Client: The target is an anti-sigma factor antagonist from Actinomycetes: MGGYELAFTMRERVAGGAITIELVGEIDILAEQQLGPRIEALAGRCRADLVIDLRGVTFLDASGLRLLLRARNRAVRCGGRLRVVRGGPRVTKVFRVVQLEAAFSWLDAPPGTGVPCGPRDGSVPA

The starting nanobody, numbered sequentially along the chain, is: QVQLVESGGGLVQAGGSLRLSCAASGRTSSILDMGWFRQAPGKEREFVAVVWIAIGMPDYAHSVKGRFTISRDNAKNTVYLQMNSLKPEDTAVYYCAVESLESKSFGDYYWGQGTQVTVSS

Here is the predicted structure of the unmutated complex.
């Protein structure tokens, strides 16, 4: 078996009740093959709240779009949702050119950046 | 408002083939994906296949991959389901389904009335 170099990475984090998947680099056929199974498994959880963050994506082609659409379809069919943090203008244009921008729910930043201030005594909000 | 007209169901022997069709009319410019679900007696309705209208990308349930092919007519808002190598467990009512931007939320489909497919052994 040969080694290979990946032009992409993926990081998962939980924030604000959602699972945010940060994608970085070139999201092409190899990314679809390598990342697709994990992303679809997360999307297929009952009432999954999944966020795909495209801010680090430098290239997105038809294979990357397929990965996102399959994840979106899996999530909505399982009673959940998929939201997408908007990437750079060139990546966003890919969705517009193929007329898929309206098929996704867009965010400008991932959720869960709020202060984790639990309801304690009155000194906390001060 | 989207209206859906299905056809092509029937009785066929195991190993045989059927071709279903579904034509969409009305406000079709907001259709995202279109395809088929099925429901066998006493079971929940299950996903079979869809195609994303804007880019022609199909998606299939695992149980039908390699046997069923979804396609569409670009000149019309019509999708077809070619069902080959049919098995008795494919017996169900097949419902045409459309996901539209006019639905309350993603995943809320408009449904046809259904067409019966019966596969005898």
């Amino acid at each position: 078996m040969g080694g290979y170099e990946l032009a992409f990475t993926m990081r998962e984090r939980v924030a604000g009740g959602a699972i945010t998947i940060e994608l970085v680099g070139e999201i092409d056929i190899l990314a679809e093959q390598q990342l697709g199974p994990r992303i679809e498994a997360l999307a297929g959880r009952c009432r999954a709240d999944l966020v795909i963050d495209l801010r680090g994506v430098t290239f997105l082609d038809a294979s990357g779009l397929r990965l996102l659409l399959r994840a979106r379809n899996r999530a909505v069919r399982c009673g959940g949702r998929l939201r997408v943090v908007r990437g750079g203008p060139r990546v966003t244009k890919v969705f517009r050119v193929v007329q898929l921008e309206a098929a996704f729910s867009w965010l400008d930043a991932p959720p869960g950046t709020g202060v984790p201030c639990g309801p304690r005594d009155g000194s906390v909000p001060a | 408002q989207v209206q859906l007209v299905e056809s092509g169901g029937g009785l066929v022997q195991a190993g045989g083939s059927l071709r279903l069709s579904c034509a969409a009319s009305g406000r079709t410019s907001s259709i995202l994906d279109m395809g088929w679900f099925r429901q066998a007696p006493g079971k929940e309705r299950e996903f079979v296949a869809v195609v994303w209208i804007a880019i022609g990308m199909p998606d299939y349930a695992h149980s039908v991959k390699g046997r069923f092919t979804i396609s569409r007519d670009n000149a019309k808002n019509t999708v077809y389901l070619q069902m080959n190598s049919l098995k008795p467990e494919d017996t169900a009512v097949y419902y045409c389904a459309v996901e539209s931007l006019e639905s309350k939320s993603f995943g809320d489909y408009y449904w046809g009335q259904g067409t019966q497919v019966t596969v005898s052994s």

Consultant: However plausible, the structures and binding effects here are predictions, not measurements.

Client: What does p.Trp52Lys + p.Leu101Met do to the nanobody?

Consultant: It is predicted to diminish binding sharply, so the starting design remains the incumbent. Trp52 in CDR2 lies against target Leu69, Arg72, Asn73 and Ala103, while Leu101 in CDR3 meets target Ala102. The mutant cannot be placed reliably. Trading a broad ring for a positive charge beside an arginine may be responsible, though neither substitution is isolated.

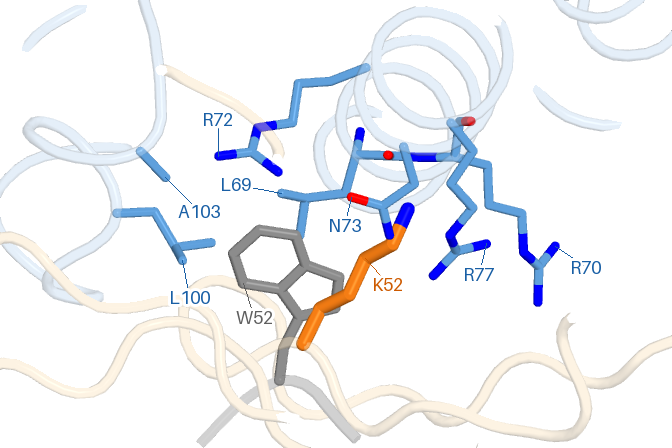
p.Trp52Lys is overlaid on the earlier pose, with the old side chain gray, the new one orange, and target residues including Leu69, Arg72 and Asn73 blue. Each close-up shows one of several predicted models, with close polar atoms joined by dashes; the text follows the consensus of the predictions, so the two can differ.

Client: And p.Leu32Gly + p.Val50Gly + p.Pro58Arg?

Consultant: The calculation strongly disfavors it. Leu32 in CDR1 rests on target Ala103, while CDR2's Val50 and Pro58 graze target Arg77 and Arg70, respectively. No dependable pose remains. The glycines may remove support for the loops, and the new arginine may be repelled by the target's own.

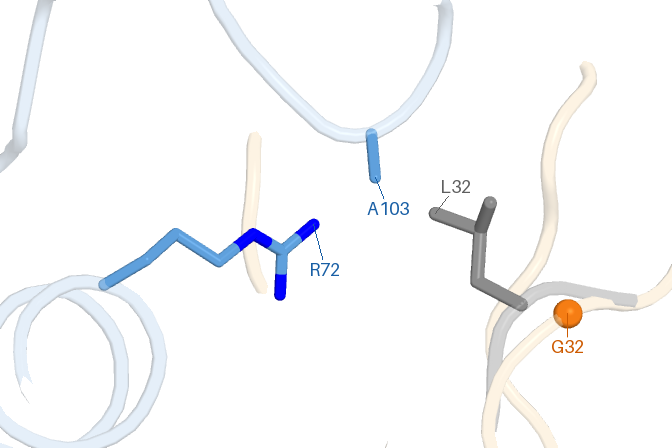
p.Leu32Gly is superimposed on the earlier pose beside target Arg72 and Ala103.

Client: What about p.Ala54Lys + p.Phe106Pro?

Consultant: This mutant is predicted to bind more tightly and becomes the incumbent. In CDR2, Lys54 keeps alanine's contact with target Gln99. In CDR3, Pro106 sits against target Val76, whereas phenylalanine met Arg72, Ala103 and Phe104. Proline might stiffen the loop, but either substitution could supply the gain.

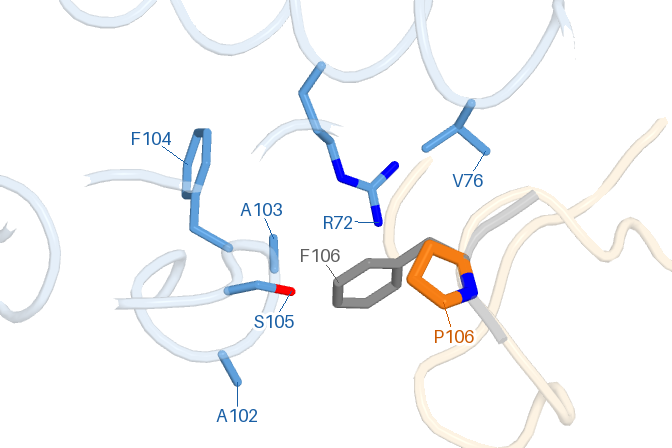
p.Phe106Pro is shown with target Arg72, Val76, Ala103 and Phe104.

Client: How does p.Ile55Phe fare?

Consultant: It is expected to reduce affinity greatly. Ile55 in CDR2 nestles against target Val98 and Leu100, and phenylalanine leaves the pose uncertain. This hydrophobic patch probably lacks room for a rigid ring.

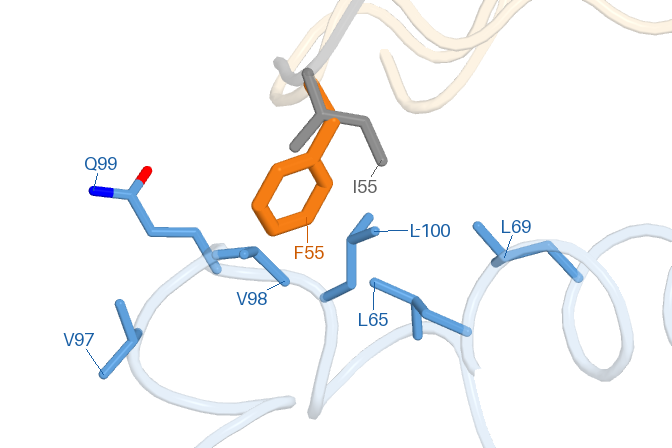
p.Ile55Phe is laid onto the earlier pose near target Val98 and Leu100.

Client: And p.Tyr109Phe?

Consultant: It is predicted to be highly deleterious. This CDR3 residue shifts from brushing target Arg77 to brushing Val76. Elsewhere, binder Trp52 loses target Asn73, and binder Asp59 loses its salt bridge to target Arg77. The tyrosine hydroxyl may help align the interface indirectly, since the residue's own contact explains little.

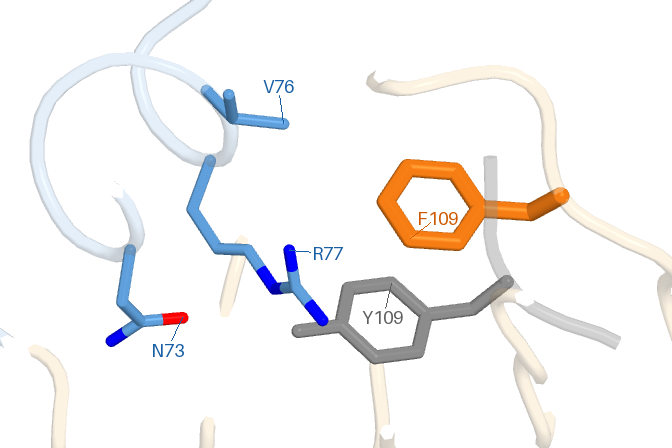
p.Tyr109Phe appears with target Asn73, Val76 and Arg77.

Client: What happens with p.Asp59Ala?

Consultant: The mutant is predicted to bind far more weakly. In the incumbent, CDR2's Asp59 forms salt bridges with target Arg70 and Arg77. Alanine can form neither, and no convincing complex emerges, suggesting that this basic surface needs a negative partner.

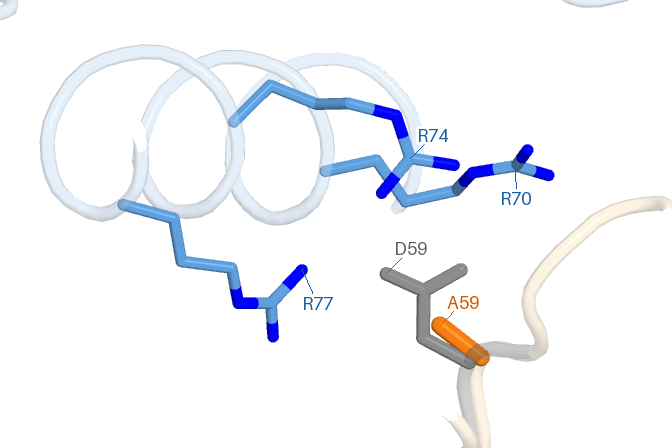
p.Asp59Ala is overlaid on the earlier pose by target Arg70, Arg74 and Arg77.

Client: What about p.Ile55Val + p.Met57Ile + p.Leu101Lys?

Consultant: Together they are predicted to boost binding, and all are carried forward. Binder Val55 retains target Val98 and Leu100. Ile57 in CDR2 keeps methionine's contacts with target Arg66 and Leu69 and adds Leu65. Binder Lys101 only skims target Gln99 and Ala102, where leucine rested against Ala102. The added hydrophobic contact is a plausible reason, but the credit cannot be divided.

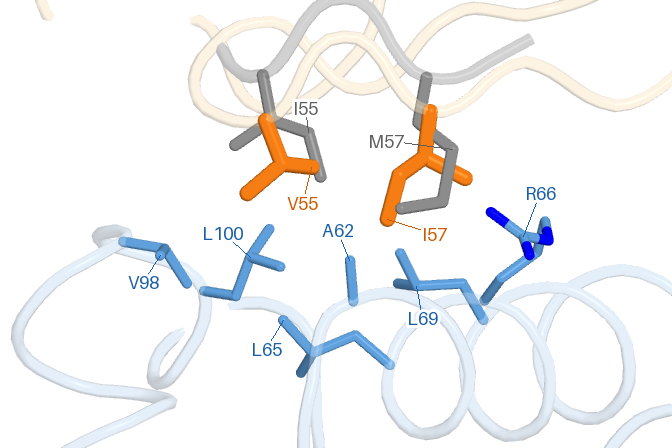
p.Ile55Val + p.Met57Ile is shown against target Leu65, Arg66, Leu69, Val98 and Leu100.

Client: And p.Trp52Tyr?

Consultant: It is predicted to be neutral, so the incumbent keeps tryptophan, which here contacts target Leu69, Arg72, Leu100 and Ala103. Tyrosine retains Leu69 and hydrogen-bonds to Arg72, while binder Asp59 gains a hydrogen bond to target Asn73. The polar contacts may offset the smaller ring.

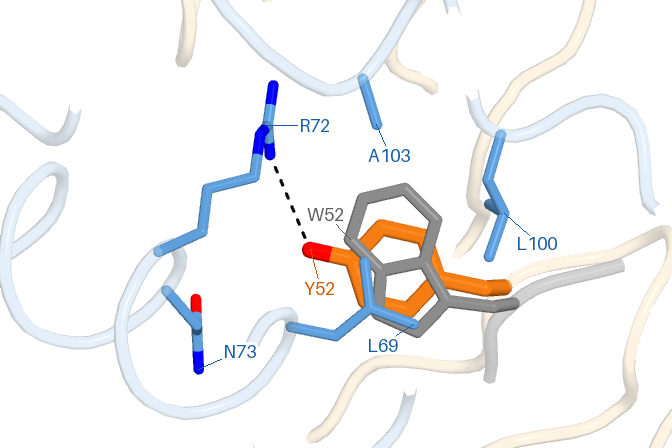
p.Trp52Tyr appears among target Leu69, Arg72, Leu100 and Ala103.

Client: What does p.Val50Pro do?

Consultant: It is heavily disfavored by the calculation. Binder Val50 has only a glancing contact with target Asn73, which hardly explains why the mutant lacks a reliable pose. Proline may distort the backbone leading into CDR2.

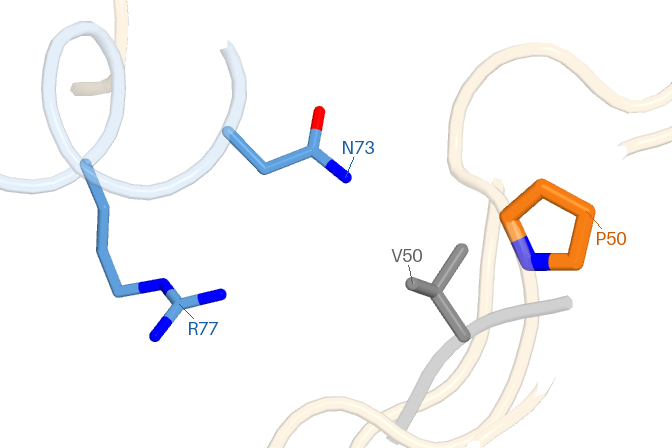
p.Val50Pro is shown near target Asn73 and Arg77.

Client: And p.Leu32Tyr + p.Trp52Tyr?

Consultant: The pair is expected to reduce affinity severely. Binder Leu32 lies against target Ala102 and Ala103, sharing the latter with binder Trp52, but the mutant's placement is uncertain. Since p.Trp52Tyr alone appears neutral, suspicion falls on the bulkier Tyr32 or on the combination.

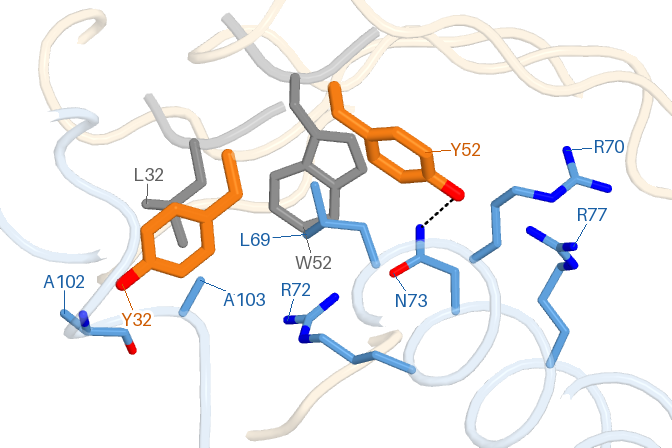
p.Leu32Tyr + p.Trp52Tyr is drawn with target Leu69, Arg72, Ala102 and Ala103.

Client: How about p.Ile57Val?

Consultant: It is predicted to diminish binding, so isoleucine stays. Valine keeps target Arg66 and Leu69 but, one carbon shorter, loses Leu65. A new hydrogen bond from binder Lys54 to target Gln99 apparently fails to compensate, suggesting that reaching Leu65 matters.

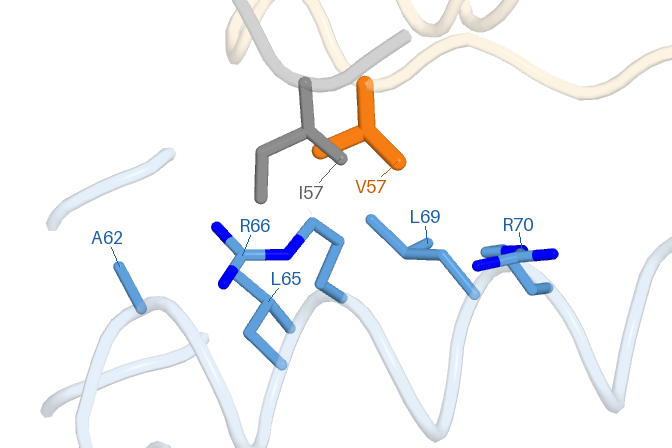
p.Ile57Val appears beside target Leu65, Arg66 and Leu69.

Client: What about p.Leu32Trp + p.Pro106Val + p.Gly107Phe?

Consultant: This mutant is predicted to bind much more weakly. Binder Trp32 adds target Leu100 to the two alanines. In CDR3, Val106 has a looser contact with target Val76 than proline does, and Phe107 merely brushes target Val76 and Arg77. Binder Phe37 gains target Arg77 and binder Lys54 hydrogen-bonds to target Gln99, but binder Trp52 loses target Ala103. The extra bulk may strain the fit despite the new contacts, though no single substitution can be blamed.

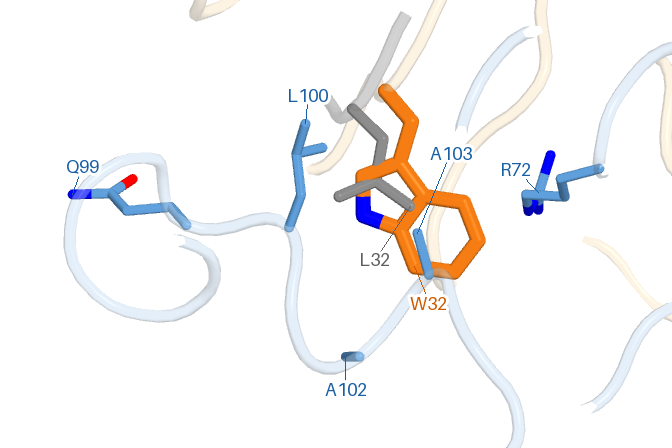
p.Leu32Trp is shown with target Leu100, Ala102 and Ala103.

Client: And p.Pro58Thr?

Consultant: It is expected to enhance affinity, giving a new incumbent. Where proline only grazes target Arg70, binder Thr58 makes a backbone hydrogen bond to it. Binder Asp59 also gains a hydrogen bond to target Asn73, although binder Trp52 loses target Ala103. Removing proline's ring probably lets the backbone settle against the helix.

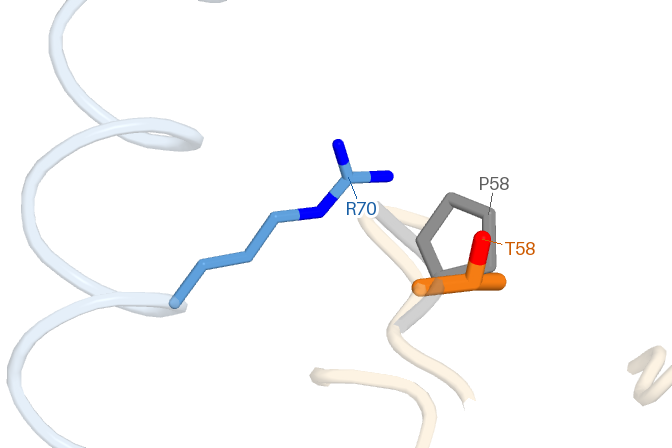
p.Pro58Thr appears next to target Arg70.

Client: How does p.Trp52Met + p.Ile57Gln + p.Pro106His fare?

Consultant: It is predicted to be strongly deleterious. In the incumbent, Trp52 covers target Leu69 and Asn73, binder Ile57 meets target Leu65, Arg66 and Leu69, and binder Pro106 lightly contacts target Arg72, Val76 and Ser105. The mutant has no trustworthy pose. Losing the aromatic ring and putting a polar amide against leucines could both contribute.

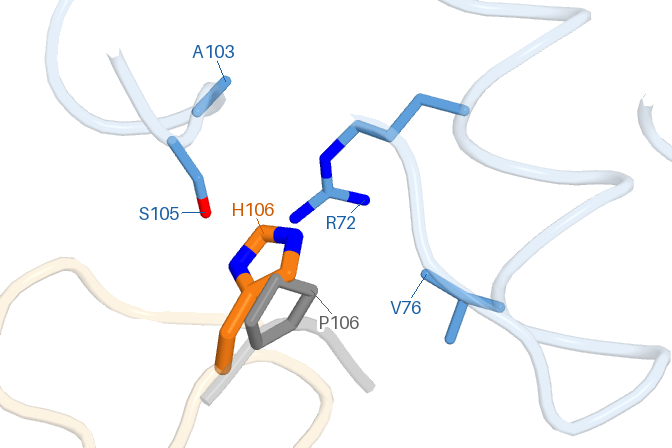
p.Pro106His is superimposed on the earlier pose near target Arg72, Val76 and Ser105.

Client: And p.Gly107Ile?

Consultant: The calculation disfavors it by a wide margin, and the incumbent stands. This CDR3 position swaps a faint contact with target Val76 for one with Arg72, and binder Lys54 gains a hydrogen bond to target Gln99. These contacts do not explain the loss, but the loop may need glycine's flexibility.

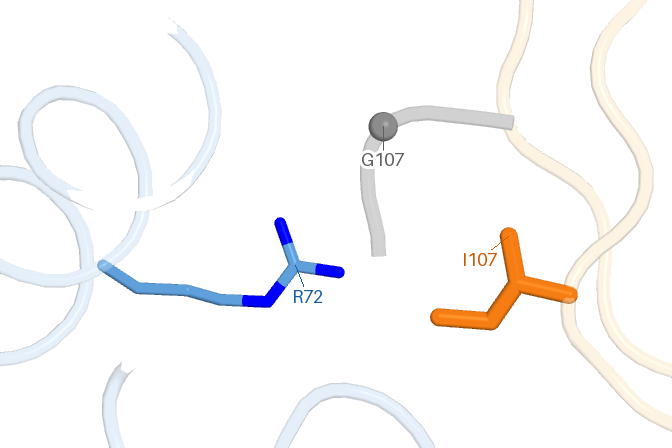
p.Gly107Ile is shown by target Arg72, with the old binder laid onto the new pose.

Client: Which design comes out best overall?

Consultant: The one carrying p.Ala54Lys + p.Ile55Val + p.Met57Ile + p.Pro58Thr + p.Leu101Lys + p.Phe106Pro. It is predicted to bind far more tightly than the start, with a confidently modelled interface.

Its sequence is: QVQLVESGGGLVQAGGSLRLSCAASGRTSSILDMGWFRQAPGKEREFVAVVWIKVGITDYAHSVKGRFTISRDNAKNTVYLQMNSLKPEDTAVYYCAVESKESKSPGDYYWGQGTQVTVSS

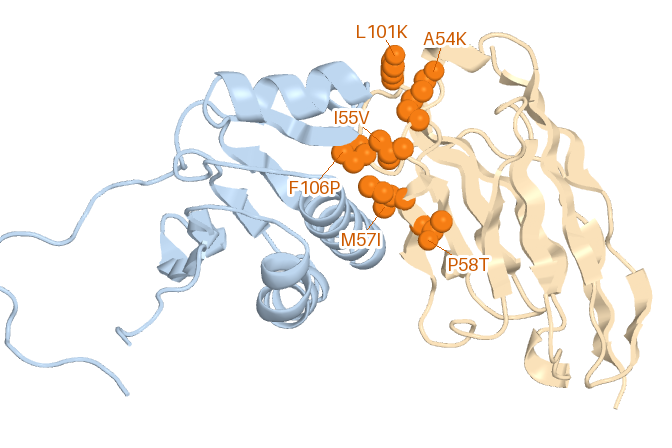
The final complex shows the target in pale blue, the binder in pale orange and the substituted side chains as orange spheres.

Client: So what does this target want from a binder?

Consultant: The predictions favor a CDR2 that covers the target's hydrophobic patch: an aromatic ring at 52 over target Leu69, a compact aliphatic residue at 55 against target Val98 and Leu100, and isoleucine at 57 reaching target Leu65. They also favor polar partners for the nearby arginines. Binder Asp59 and Glu99 form salt bridges with target Arg70 and Arg72, respectively, though Glu99 is never varied, and binder Thr58 adds its backbone hydrogen bond to Arg70.

In the binder, the predictions argue against removing Asp59's charge or Tyr109's hydroxyl, and against phenylalanine at 55, proline at 50 or bulk at 107. Keeping Leu32 also looks preferable, although that evidence comes only from combined substitutions.